An exposed methionine at the very start of the target chain marked this site on Methyltransferase type 11. Beside it ran a short helix bearing an arginine, and further along lay a patch of phenylalanines and prolines edged by a glutamate. An 82-residue minibinder spanned both regions with two helices. Every structure and outcome described here reflects how a prediction model saw the interface, and none was measured in a laboratory.

Target sequence: MWNARYDRPDYLFGRDPAAFLVAQAGHIPDASRVLVVADGEGRNSVHLAGLGHEVTAFDAAPNAVDKARKLAAEKGVAVDFHEADIFAWDWAAAPVDAVVAIFIQFMGPGPRAEVFAGLDAALKPGGVLLLHGYAPRQVGYGTGGPPAEANMYELEMLRAAFPGYAVLHAADYDAEIDEGPGHSGRSGLIDFVARKPG

Starting binder: GRKYSAAEREAARQVMARLEARDYELIPELWYLRKRIRELEAAGSGSGGEIAALREAVRAVERERDELEEEYGRIQKEYIDN

Predicted starting complex, target first:
């Protein structure tokens, strides 16, 4: 499904980083190794590379990865892009200083628990998790995201999923976003930025 | 130069939304089937018949997802991109 959605000349989610990432990237130490999960068309990975980070990114959709490579070339940055299934990614192979997972809510609780364990496994001790997505009320807004509340985030659930992490920023809020045709309009949003224990 | 009315484009978008919703339902089904295969392989038991049946089920789900993606792409190109 996603590869067909990306088969278009314009960027489905835009060419600019998520507002969340712009606001929260300062929690990532300078010149860090960063993994961007389900990167899509590269808007976030390219931004992080522009800040001087060593970025690895993956997405399962070959059309998305192709567009991400073009965006990196246009912006004059290097990103280590991979075409990969999130459920087959080798999370512990190359530990990173930060993991960025923005709008990766295409899964319910069972598959999500596997992916969240992967996010933890990818992080070095003391590493930073930047996690962002929709709250359950988003389903009623119709401005983006999957049609199932079970895929959505709540702060209590995120705190429980990452026990022992030091929460650096957490928010549950509505905002007007303009992040391409796929993420535009009034949105119910969850921010979760936390540091893995040392 | 538009080929279709606003109403026809909206009807196409509604079909595309139903295709997406179906695909979201198939994601956990595929994950559970693959998880079960992994569990049986790790156990090292004589479950070859069960694994083969599960692999066939995986291929069936994969085919349905491919069909949904193909139809989504066709509708997008015909009704939305034009």

On binder helix 1, E20 and D23 met the target's N-terminus, Y24, I27 and W31 covered the nonpolar patch, and R38 paired with target E114. On helix 2, E69, Y72, Q76 and K77 followed the target from M1 to D7.

The first mutant, E20D on helix 1, ranked lower than the starting design. Binder E20 had rested against target M1 and R5 and formed a salt bridge with the arginine. With aspartate there, the binder could not be placed reliably. The charge was unchanged, so the extra methylene of glutamate was probably needed to reach R5.

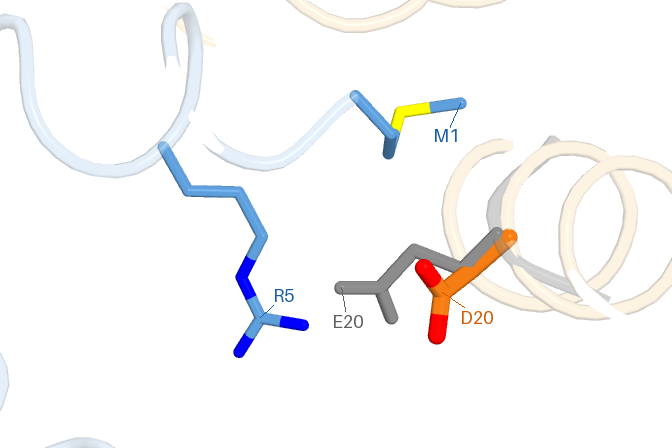
E20D beside target M1 and R5, with the old side chain in gray, the new one in orange and target residues in blue. Here and below, any dashes link polar atoms that lie close in one sampled model; a bond that most other predictions lack is treated as absent in the text.

Y24F, one turn along the helix, was predicted to impair binding. The tyrosine had lain against target F106, P146 and P147, and the mutant's docking was uncertain. Phenylalanine keeps the ring and lacks only the hydroxyl, for which no hydrogen bond to the target had been seen, so the contacts did not explain the loss.

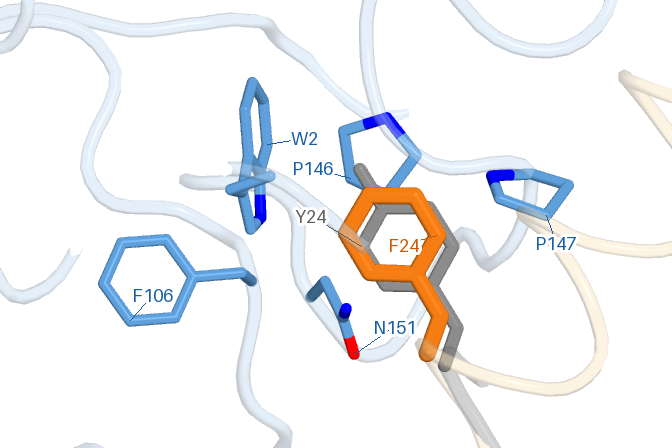
Y24F among target W2, F106, P146 and P147.

For K35R, also on helix 1, the predicted effect was positive. Neither lysine nor arginine kept up any contact with the target, leaving the gain without a direct explanation. Arginine retains the charge and may have steadied the binder's own helix. This mutant became the best design so far.

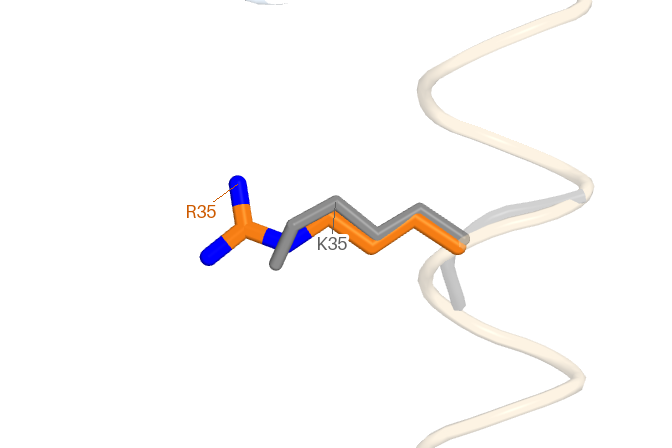
K35R, with no target residue near enough to be drawn.

Y24F was then made in the design carrying R35, and it ranked far lower. Once again, the tyrosine's fit against target F106, P146 and P147 gave way to an ill-defined complex. The same direction in two backgrounds suggested that the hydroxyl mattered, although its role stayed unclear.

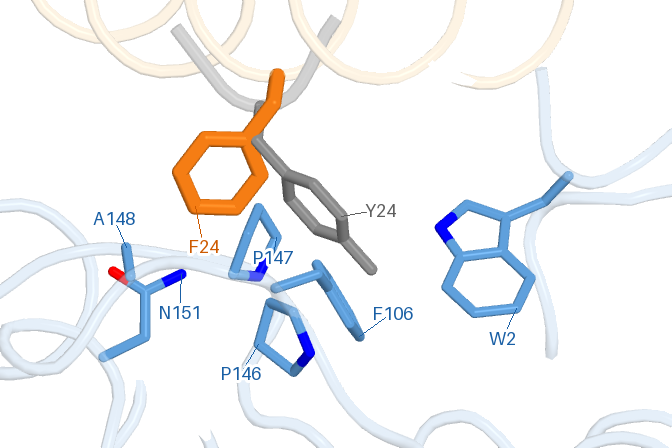
Y24F with target F106, P146 and P147 and the nearby W2, A148 and N151.

A21M and W31H, made together on helix 1, were predicted to diminish binding sharply. Binder A21 had only grazed target P147, whereas W31 had covered F87, G110, P111 and E114 and donated a hydrogen bond to E114. No dependable arrangement emerged for the mutant. The smaller, more polar histidine plausibly left that surface poorly covered, but methionine might also have crowded P147, and the two effects could not be separated.

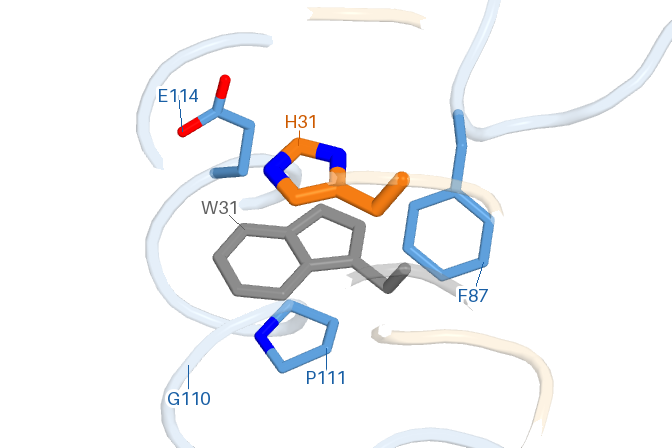
W31H facing target F87, G110, P111 and E114.

With D23I on helix 1, the design ranked far lower. The aspartate had sat against target M1, and with isoleucine the binder's position became unreliable. A hydrophobic residue might seem a natural partner for methionine, but a branched side chain may have fitted badly, or a negative charge may have been useful near the target's amino terminus.

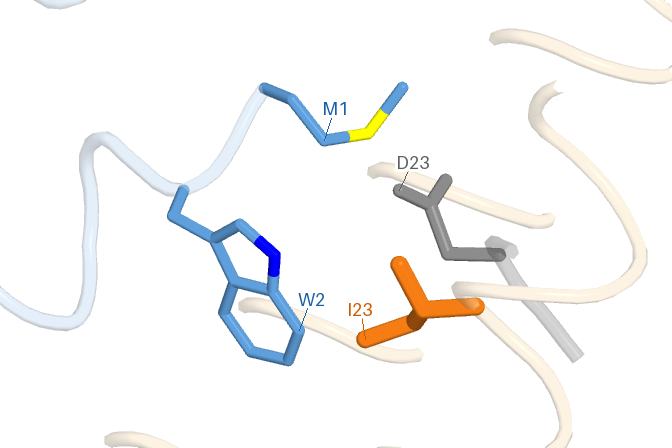
D23I next to target M1 and W2.

On helix 2, K77L had a negative predicted effect. The lysine had formed a salt bridge with target D7, which leucine cannot make, and the mutant lacked a well-defined docking. Losing the charge pair was a likely cause in this background.

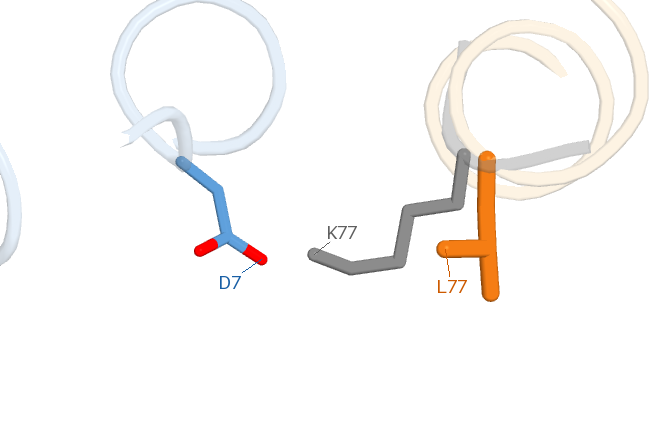
K77L opposite target D7.

The D23G mutant was predicted to bind much more weakly. Glycine removed the side chain that had touched target M1, and the complex was left unresolved. Glycine also tends to loosen helices, but since both it and the bulkier isoleucine fared badly, the simplest inference was that aspartate itself suited this spot.

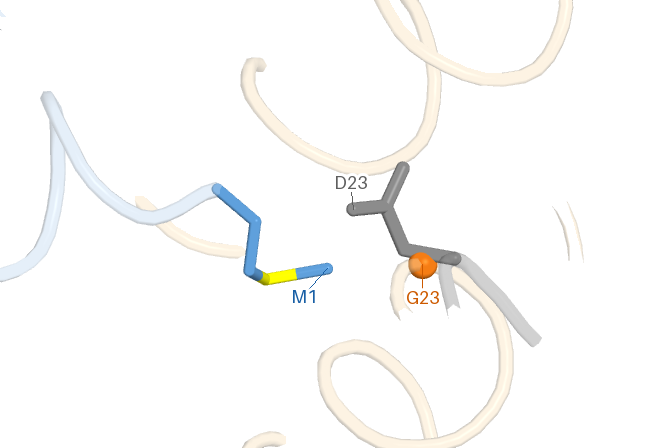
D23G beside target M1.

Combining E69P and D81A on helix 2 was predicted to impair binding severely. Binder E69 had hydrogen-bonded to the backbone of target M1, N3 and A4 while leaning on M1 and A4; D81 had no lasting partner. The mutant could not be positioned with confidence. A carboxylate suits the exposed amide groups at the start of a target helix, whereas proline offers no such acceptor and can kink its own helix. E69P was therefore the likelier cause, though it was not tested alone.

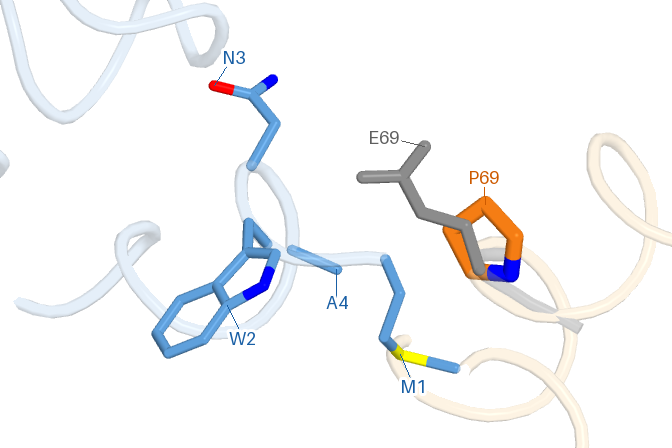
E69P against target M1, W2, N3 and A4.

D81L, near the binder's C-terminus, was predicted to improve binding. Where aspartate had made no consistent contact, leucine lay against target R8. Arginine has a nonpolar stretch beneath its charged tip, and leucine probably used it to extend the interface. The best design so far now carried K35R and D81L.

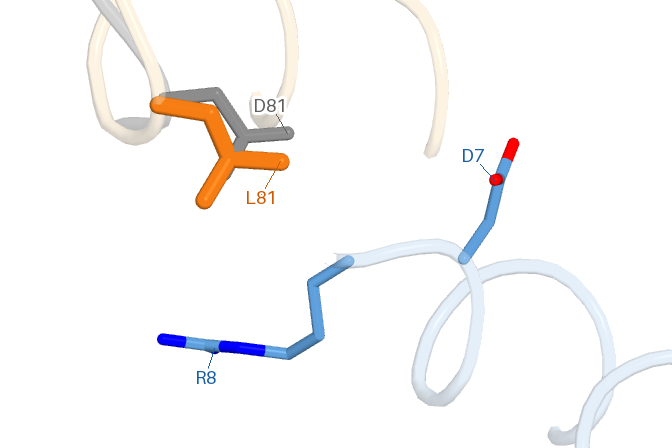
D81L near target D7 and R8.

The helix 2 pair E69M and Q76D ranked far lower than that design. Binder E69 had held the backbone of target M1, N3 and A4, and Q76 had hydrogen-bonded to the backbone of A4 and D7. No trustworthy placement remained. Methionine cannot reproduce a carboxylate's hydrogen bonds, and aspartate is shorter than glutamine and lacks its donor group, so either substitution could have been responsible.

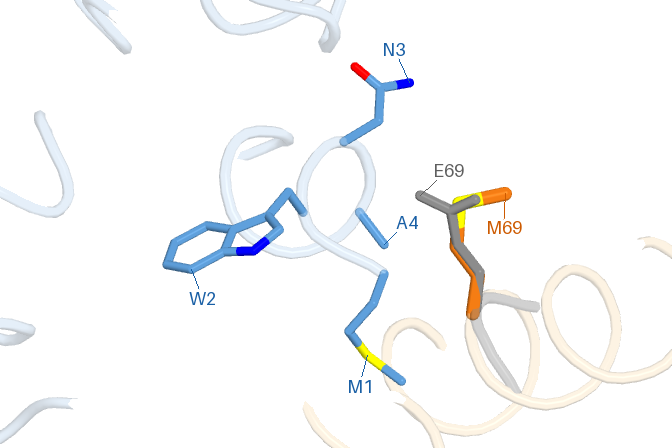
E69M alongside target M1, W2, N3 and A4.

For E69F alone, the predicted effect was strongly negative. The glutamate's hydrogen bonds and its packing against target M1 and A4 were replaced by an uncertain docking. This single substitution showed that position 69 was sensitive in its own right. Proline, methionine and phenylalanine differ in shape but all lack the carboxylate, which pointed to backbone recognition as the feature that mattered.

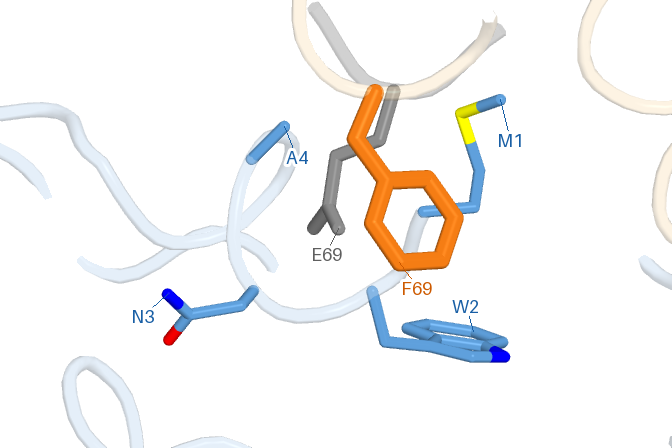
E69F at the target segment from M1 to A4.

W31Y on helix 1 left predicted binding about the same. Tyrosine kept the tryptophan's contacts with target F87, P111 and E114, including the hydrogen bond to E114, but not the one with G110. Elsewhere, binder K77 regained its salt bridge with target D7, which the best design so far had lacked. A large aromatic ring with a donor group seemed sufficient here. The substitution was not carried forward.

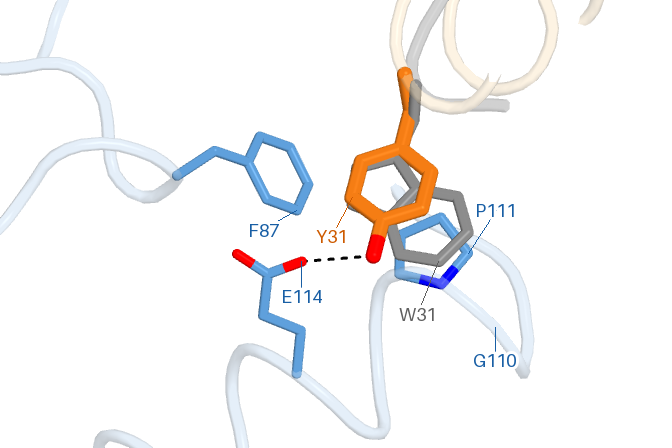
W31Y with target F87, G110, P111 and E114.

A mutant with Y32W on helix 1 and Q76F on helix 2 was predicted to bind far more weakly. Binder Y32 had brushed target G110 and P111, while tryptophan found no stable contact. F76 gave up the backbone hydrogen bonds to target A4 and D7 and settled against R8, which binder L81 no longer contacted. The salt bridge from binder K77 to target D7 returned. Phenylalanine may thus have both removed a polar anchor and displaced the leucine, although a cost from Y32W could not be excluded.

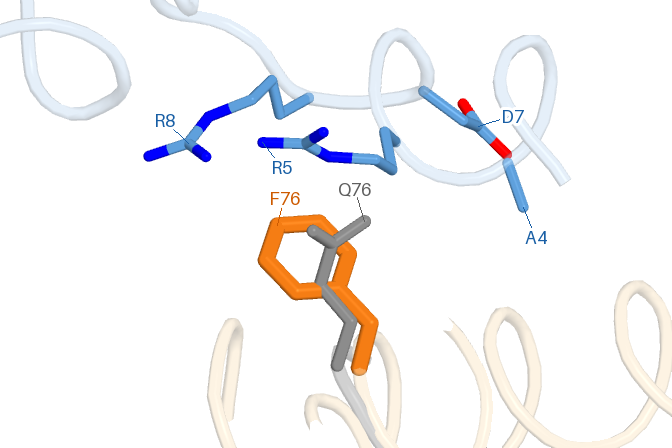
Q76F among target A4, R5, D7 and R8.

P28D on helix 1 together with L68A on helix 2 was predicted to boost binding greatly. The proline had only skimmed target P111, whereas aspartate hydrogen-bonded to the backbone of G108. Position 68 stayed in marginal contact with target M1. Binder I27 also gained a contact with target F87, and Y32 settled onto P111. The new hydrogen bond and the removal of a proline from the helix may have seated helix 1 more closely, but neither substitution was tested separately. Both were kept.

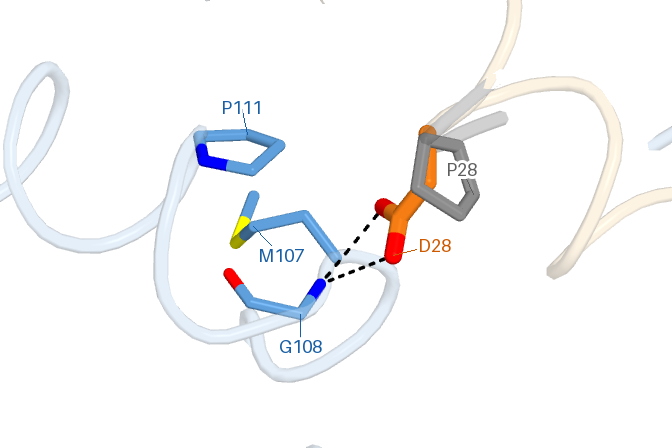
P28D beside target M107, G108 and P111.

That mutant was the best design overall. It carried P28D, K35R, L68A and D81L, ranked far higher than the starting binder and had a confidently predicted interface.

Final binder: GRKYSAAEREAARQVMARLEARDYELIDELWYLRRRIRELEAAGSGSGGEIAALREAVRAVERERDEAEEEYGRIQKEYILN

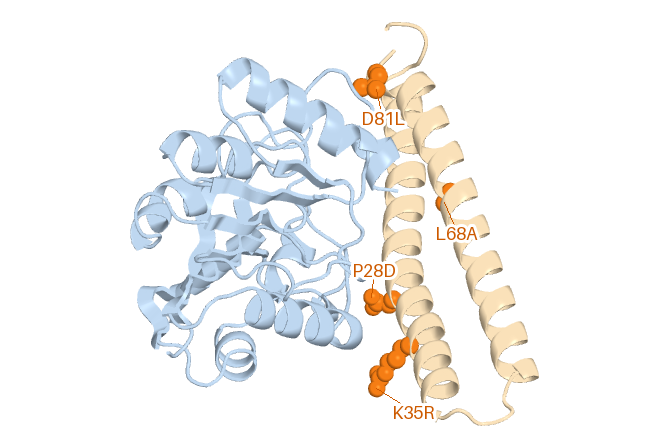
The final complex, with the target in pale blue, the binder in pale orange and the side chains that differ from the start as orange spheres.

At the target's N-terminus, the predictions favored polar side chains of the appropriate length: binder E69 and Q76 for the exposed backbone, E20 for R5 and D23 beside M1. Binder Y72, never varied, added packing there, and leucine at 81 extended the interface to target R8. On the nonpolar patch, they favored tyrosine at binder position 24 and tryptophan or tyrosine at 31, hydrogen-bonded to target E114, supported by the unvaried I27 and R38. They also preferred aspartate at 28, facing the backbone of target G108, in combination with alanine at 68, and arginine at 35 for no visible interface reason. They disfavored nonpolar replacements for binder D23, E69 and K77, and probably Q76, along with shortening E20 or removing the hydroxyl of Y24.